# Nanobody mutations against a PTS lactose/cellobiose IIA subunit

The target is subunit IIA of a PTS lactose/cellobiose transporter from Anaerococcus.

Target sequence: MNNLEEICMQLITFAGSAKSSYIEAMTQARYGELDRARDLISKGKDAYSKCHEIHQQMFTENFNLDESMKTILLVHAEDQMMASETICILAEEIIKSYERIINLENKGES

Starting nanobody (VHH): EVQLVESGGGLVQAGGSLRLSCVASGITISGLLIAWYRQPPGNERDWVATILGDHTFYADSVKGRFTVSRDNAKNTLYLQMNSLEPEDTATYYCWDDENNIWGQGTLVTVSS

Predicted structure:
């Protein structure tokens, strides 16, 4: 049974971990490491699923949201979750793009 | 080259005080969410305190005993720890939210 601030920091931390994995996946894809990039996407999705579990607990518990300071931290947590989801979608598209680029480069060499 | 470097840890008797520092380089900490976490021996990393703008937030276990502050001129985050208990024994880390950067940690040991 965690207070709201602890829940928000858990959301922020897990979302940050997911976002970091997605960003690194794009870097690995740029260097041609597509299998490693896909593993990093999976790692990011695992971190985000913990975010989603914790976020669902907020809907089943009654929290006092009267305080503006707590609202600021909650808004930041929601922002980071949304950013992480968006980056995942973009990272997957970037990986597909590098896969096509690598295939074209291989055809050019053969 | 973004770095966070913690310092100020050490051995202290129960009831004592320590002040930890987290010096940032490669980023400016004003306006960022910067947090303190701790990892007790053999346990997972736990949230301790956060500063976001002028707002501070604390885990229930440290409220009233710990104070987080920031010196923007020195690009440094502080954690003032008072009334230390053996349960506060841990490696303390600072964490930058935007870049997802952890420091190397500083060990605090509180003897009974």
């Amino acid at each position: 049974m965690n207070n709201l601030e602890e829940i928000c920091m858990q959301l922020i931390t897990f979302a940050g971990s997911a976002k970091s994995s997605y960003i690194e996946a794009m870097t690995q894809a740029r260097y041609g490491e597509l299998d490693r990039a896909r593993d990093l996407i999976s790692k990011g999705k695992d971190a985000y699923s913990k975010c989603h579990e914790i976020h669902q607990q907020m809907f089943t518990e009654n929290f006092n949201l009267d305080e503006s300071m707590k609202t600021i931290l909650l808004v930041h947590a929601e922002d980071q979750m949304m950013a992480s989801e968006t980056i995942c979608i973009l990272a997957e598209e970037i990986i597909k793009s590098y896969e096509r680029i690598i295939n074209l480069e291989n055809k050019g060499e053969s | 080259e973004v770095q966070l470097v913690e310092s100020g840890g050490g051995l202290v008797q129960a009831g004592g005080s320590l002040r930890l520092s987290c010096v940032a380089s490669g980023i400016t900490i004003s306006g960022l969410l910067i947090a303190w976490y701790r990892q007790p021996p053999g346990n997972e990393r736990d949230w301790v305190a956060t500063i976001l703008g002028d707002h501070t937030f604390y885990a229930d276990s440290v409220k009233g005993r710990f104070t987080v502050s920031r010196d923007n001129a020195k690009n440094t985050l502080y954690l003032q720890m008072n009334s230390l208990e053996p349960e506060d024994t841990a490696t303390y880390y600072c964490w930058d939210d935007e870049n997802n950067i952890w420091g190397q940690g500083t060990l605090v040991t509180v003897s009974s």

The site is mostly helical and spans two stretches of the target, N3 to S20 and M69 to Q80. It mixes nonpolar residues, such as M9, I12 and L73, with polar ones, such as T13 and H76. Numbering is sequential along each chain rather than by an antibody scheme.

All structures and binding effects here come from computed models of the complex, not from measurements. Each trial mutates the reference, the best binder so far, and is compared with it.

## Trial 1: L33G and F57M

Binder L33 in CDR1 rests on target H76, and F57 in CDR2 lies against target E5, M69 and L73. The pair is predicted to be very damaging. The variant has no reliable placement, perhaps because losing a side chain and an aromatic ring removes too much nonpolar contact.

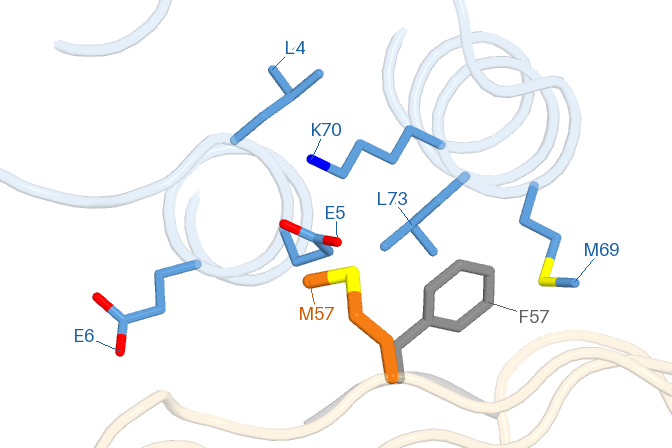
F57M overlaid on the reference pose near target E5, M69 and L73, with the old side chain gray, the new one orange and target residues blue. Only one of the repeated predictions is pictured each time, with dashes for its possible hydrogen bonds; only those that persist from model to model count as bonds in the text.

## Trial 2: L52R and F57Y

Binder L52 in CDR2 grazes target I72, L73 and H76, next to the patch under F57. Computed binding goes down sharply, leaving no dependable pose. A new charge or hydroxyl may be costly to bury on this largely nonpolar surface.

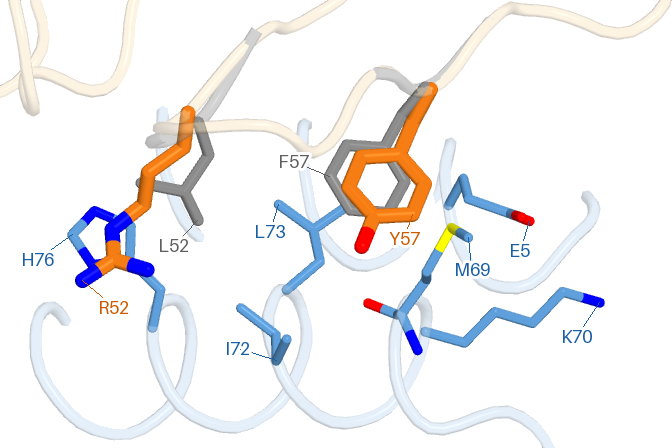
L52R and F57Y overlaid on the reference pose near target M69, I72, L73 and H76.

## Trial 3: L33I and F57L

Binder L33, on target H76, becomes its isomer, while F57, on target E5, M69 and L73, loses its ring. The variant is predicted to bind much more weakly. Its contacts are unresolved, but hydrophobicity alone may not be enough at position 57.

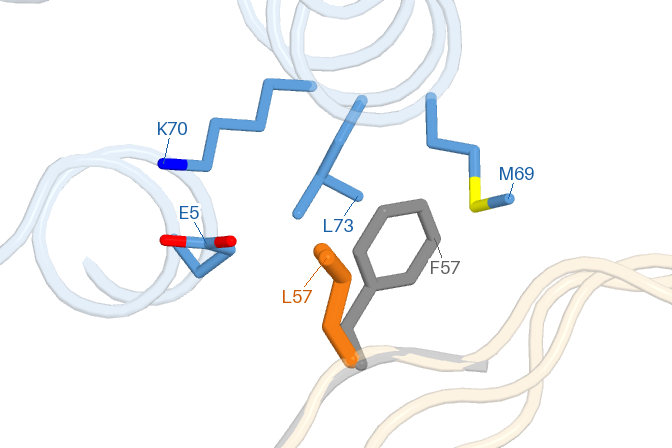
F57L overlaid on the reference pose near target E5, M69 and L73.

## Trial 4: L32K

Binder L32 in CDR1 makes no consistent target contact. Lysine is predicted to be harmless, with no gain, and is not kept. It also stays clear of the target, which probably explains the tolerance.

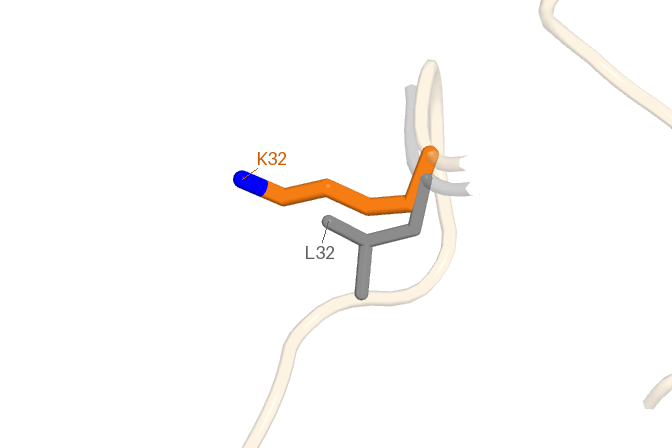
L32K, with no target residue near enough to draw.

## Trial 5: T50W and L52T

In CDR2, T50 sits against target M9, and L52 skims target I72, L73 and H76. These mutations are expected to hurt badly. No clear pose emerges; tryptophan may crowd M9, while threonine offers less nonpolar surface than leucine.

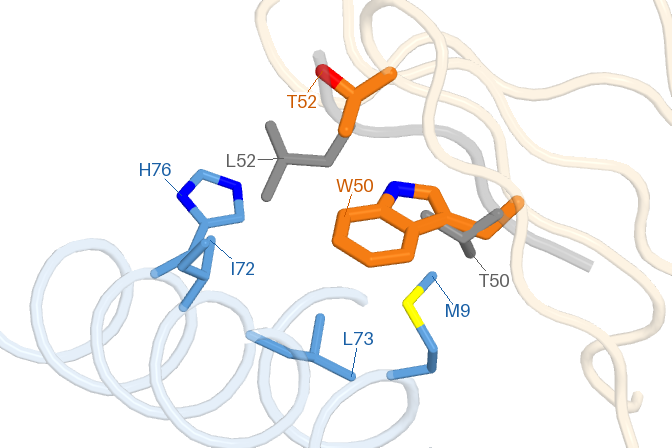
T50W and L52T with target M9, I72, L73 and H76.

## Trial 6: A35K and T50F

Binder A35 and T50 both meet target M9, the alanine only lightly. Computed binding drops steeply. The complex cannot be modelled reliably, plausibly because two larger side chains, one charged, compete for the space around that methionine.

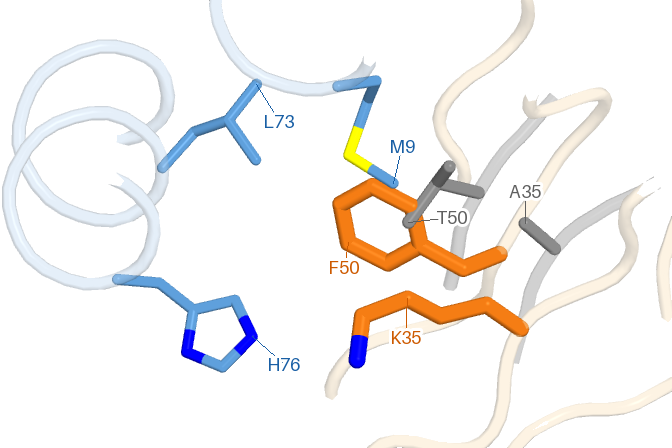
A35K and T50F with target M9, L73 and H76.

## Trial 7: F57N and Y58Q

Binder F57 covers target E5, M69 and L73, while its neighbor Y58 just reaches target N3. The two amides are predicted to be very harmful. Placement is uncertain, and losing the more engaged ring at 57 is the likelier cause.

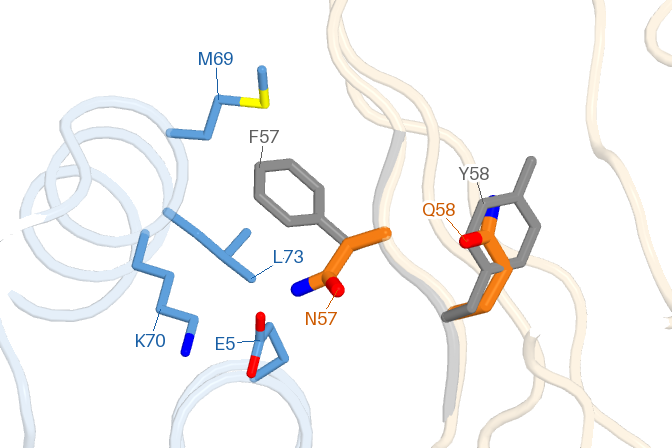
F57N and Y58Q overlaid on the reference pose near target E5, M69 and L73.

## Trial 8: L52M

Binder L52 has only glancing contact with target I72, L73 and H76. Methionine is predicted to be tolerated, and the reference stays. The flexible side chain settles against I72 and H76, but this closer fit apparently adds little.

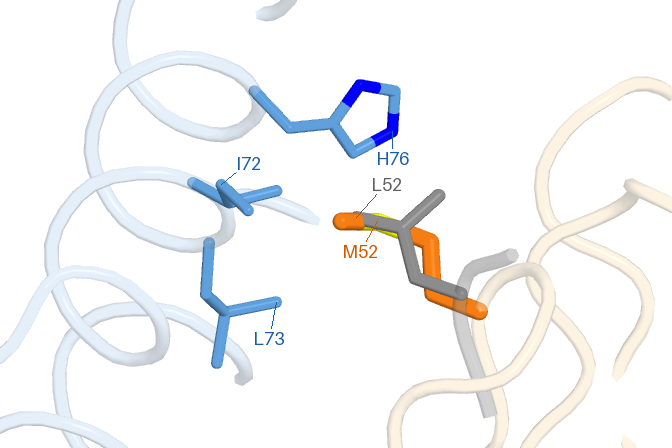
L52M with target I72, L73 and H76.

## Trial 9: T50N and A59Y

In CDR2, T50 contacts target M9 and A59 brushes target E6. Much weaker binding is predicted, with no trustworthy pose. Asparagine may suit the methionine poorly, or tyrosine may be too bulky beside E6.

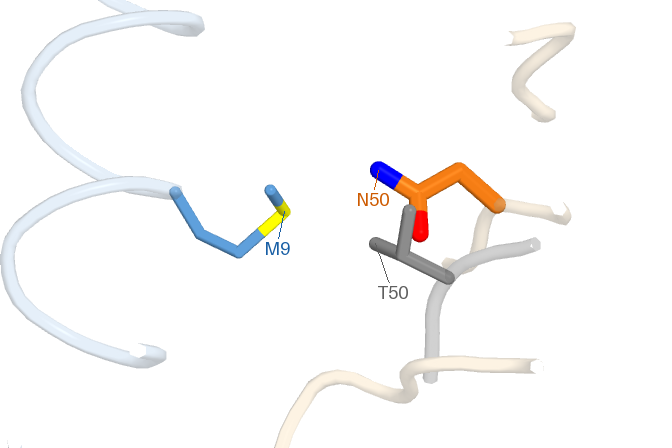
T50N with target M9.

## Trial 10: D97Q and N100F

In CDR3, D97 hydrogen-bonds to target H76 and N100 to target S20. Replacing both is predicted to be highly damaging. The new contacts cannot be assigned, but phenylalanine cannot keep the side-chain bond to S20, and disturbing both links may unseat the loop.

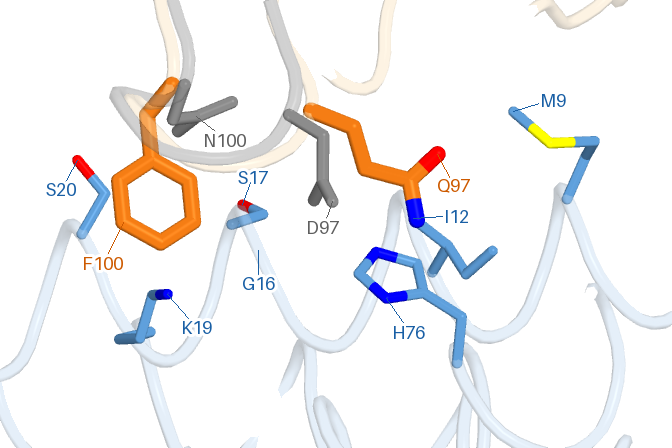
D97Q and N100F overlaid on the reference pose near target I12, G16, S20 and H76.

## Trial 11: F57D and W95F

Binder F57 meets target E5, M69 and L73, and W95 in CDR3 lies over target I12 and T13. Computed binding falls far below the reference. No convincing pose remains, possibly because two aromatic contacts are weakened together.

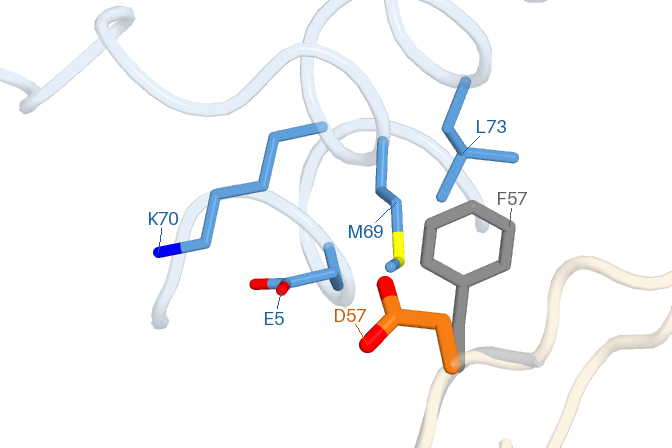
F57D overlaid on the reference pose near target E5, M69 and L73.

## Trial 12: L33I and D97Q

Binder L33 and D97 both touch target H76, the latter with a hydrogen bond. The pair is predicted to be tolerated, and the starting design remains the reference.

The pose changes, however. I33 meets target I12 and Q80, while Q97 rests on target G16 and hydrogen-bonds to Q80, to the I12 backbone and, through its own backbone, to K19. These links may offset those lost at H76. The result also hints that F57L and N100F are the liabilities in trials 3 and 10.

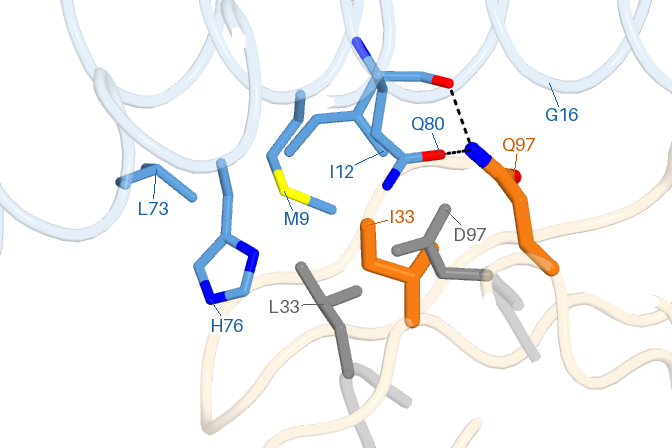
L33I and D97Q with target I12, G16, H76 and Q80.

## Trial 13: S30E and A59P

Binder S30 in CDR1 has no stable target contact, and A59 hardly reaches target E6. The pair is predicted to be advantageous and enters the reference.

P59 now presses against E6, while E30 stays off the target. Binder D97 gains contact with target I12, and binder D60 loses a hydrogen bond to target N3. Proline may fill a gap and stiffen the backbone, though its effect is not separated from that of S30E.

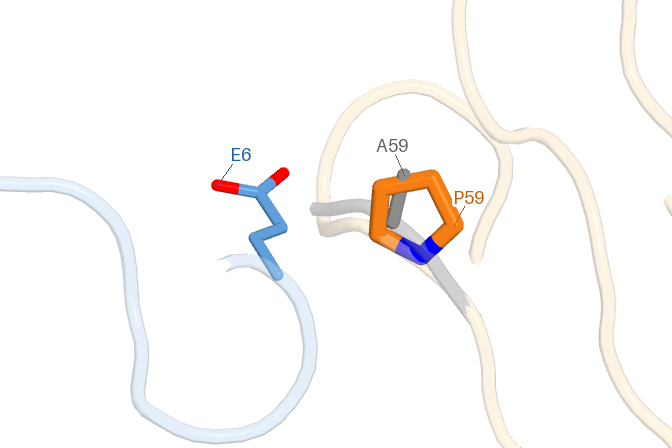
A59P with target E6.

## Trial 14: D97E

Binder D97 now touches target I12 and hydrogen-bonds to H76. The variant is predicted to bind more tightly and becomes the reference.

E97 keeps those contacts and adds target Q80, while binder L33 shifts from target H76 to I12. The extra methylene probably lets the acid reach further across the site without giving up its bond to the histidine.

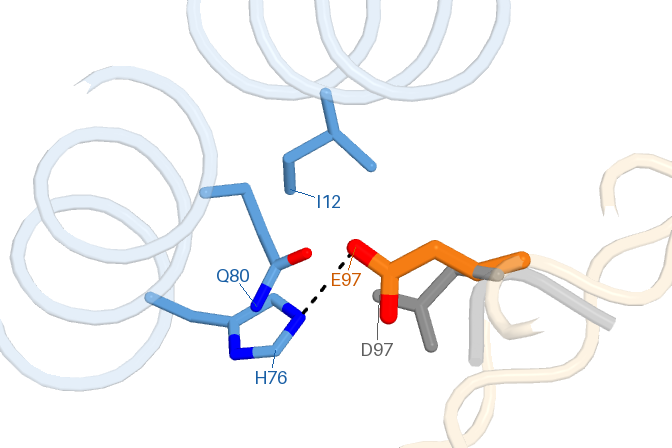
D97E with target I12, H76 and Q80.

## Trial 15: P59K and W95R

Binder P59 leans on target E6, and W95 on target I12 and T13. The two basic residues are expected to hurt greatly. The pose becomes uncertain; arginine probably replaces the broad indole poorly beside I12, and losing proline may add to the cost.

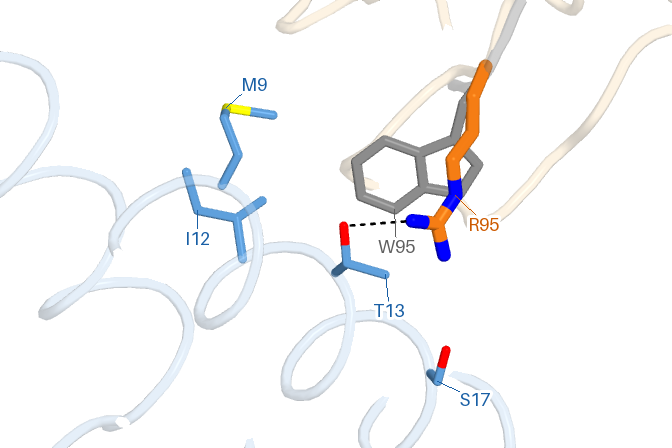
W95R with target M9, I12, T13 and S17.

## Trial 16: F57D

Binder F57, against target E5, M69 and L73, changes alone here. Aspartate is predicted to be severely harmful, so this mutation needs no partner to undo the modelled complex. A small acid likely leaves M69 and L73 uncovered and may also repel E5.

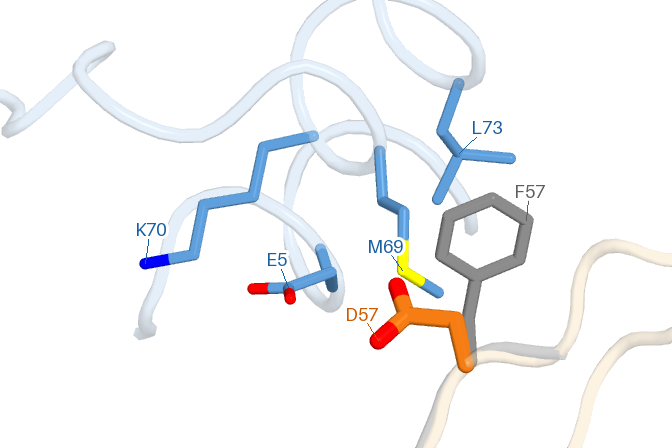
F57D overlaid on the reference pose near target E5, M69, K70 and L73.

## Trial 17: L32K and H55D

Binder L32 has no lasting target contact, while H55 in CDR2 lies against target I72. Computed binding goes up, and both mutations are carried forward.

D55 contacts target M69 instead, and K32 remains unengaged. Since L32K alone is neutral in trial 4, H55D is the likelier contributor, although the background differs. The contact change does not by itself explain the gain.

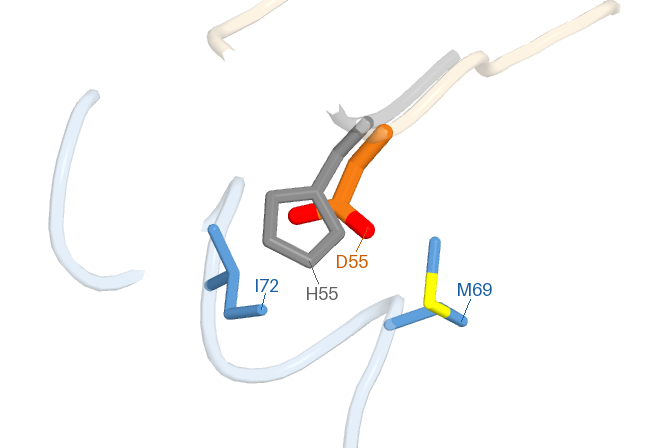
H55D with target M69 and I72.

## Trial 18: E98A and N100D

In CDR3, E98 grazes target K19 and N100 rests against target S20. Computed binding is essentially unchanged, so neither mutation is kept. A98 still skims K19, while D100 touches target G16 and hydrogen-bonds to S20. The cost of desolvating an acid may cancel these added contacts.

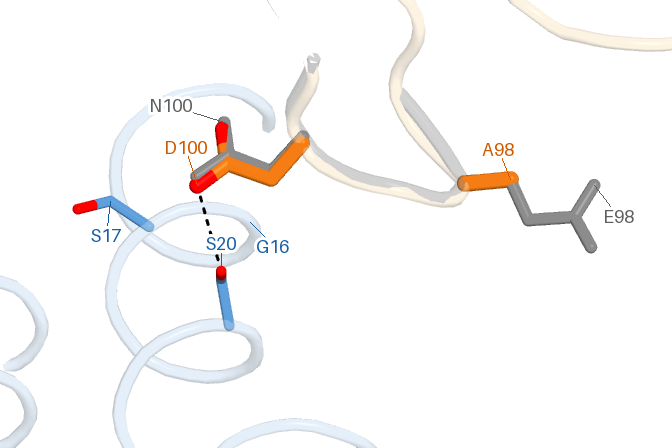
E98A and N100D with target G16, S17 and S20.

## Trial 19: P59A and E97D

Binder P59, on target E6, and E97, on target I12, H76 and Q80, revert to their starting residues. The variant is predicted to bind more weakly, and the reference stands.

A59 only brushes E6, and D97 retains just H76. Binder L33 loses target I12, although D60 gains contact with target N3. This supports a benefit from P59 and E97 together, probably through fuller packing.

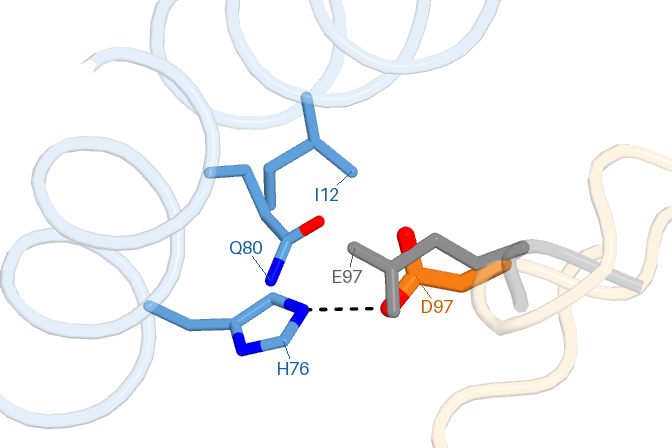
E97D with target I12, H76 and Q80.

## Final design: S30E, L32K, H55D, A59P and D97E

The best design comes from trial 17. It is predicted to bind much more tightly than the start, with moderate confidence in the modelled interface.

Final sequence: EVQLVESGGGLVQAGGSLRLSCVASGITIEGKLIAWYRQPPGNERDWVATILGDDTFYPDSVKGRFTVSRDNAKNTLYLQMNSLEPEDTATYYCWDEENNIWGQGTLVTVSS

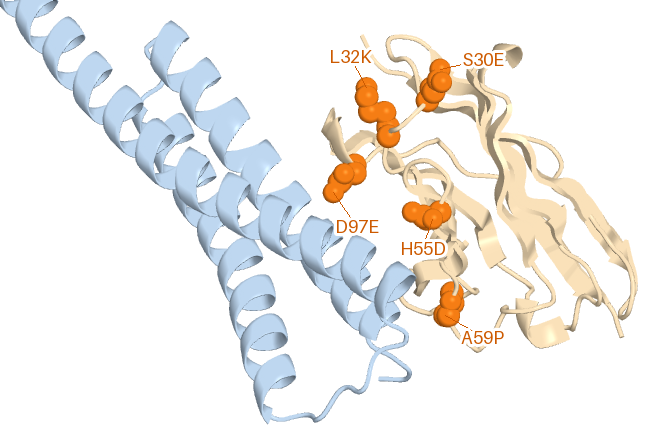
The final complex, with the target pale blue, the binder pale orange and side chains that differ from the start as orange spheres.

## What this target wants from a binder

The predictions favor phenylalanine at binder position 57, over target E5, M69 and L73, with tryptophan at 95 over target I12 and T13 and a compact threonine at 50 beside target M9. Every variant altering these positions has far weaker computed binding, though only F57D is tested alone. Two unmutated framework residues also carry the modelled interface: W47 covers target E5, E6 and M9, and Y37 hydrogen-bonds to target T13.

Around this core, the models favor glutamate at 97, long enough to span target I12, H76 and Q80. Proline at 59 and aspartate at 55 also appear favorable, on evidence from paired mutations. Position 32 accepts lysine and 52 accepts methionine, and extra contacts near target G16 and S20 bring no evident gain. The predictions argue against bulk near target M9 and against trading the aromatic contacts for small or charged side chains.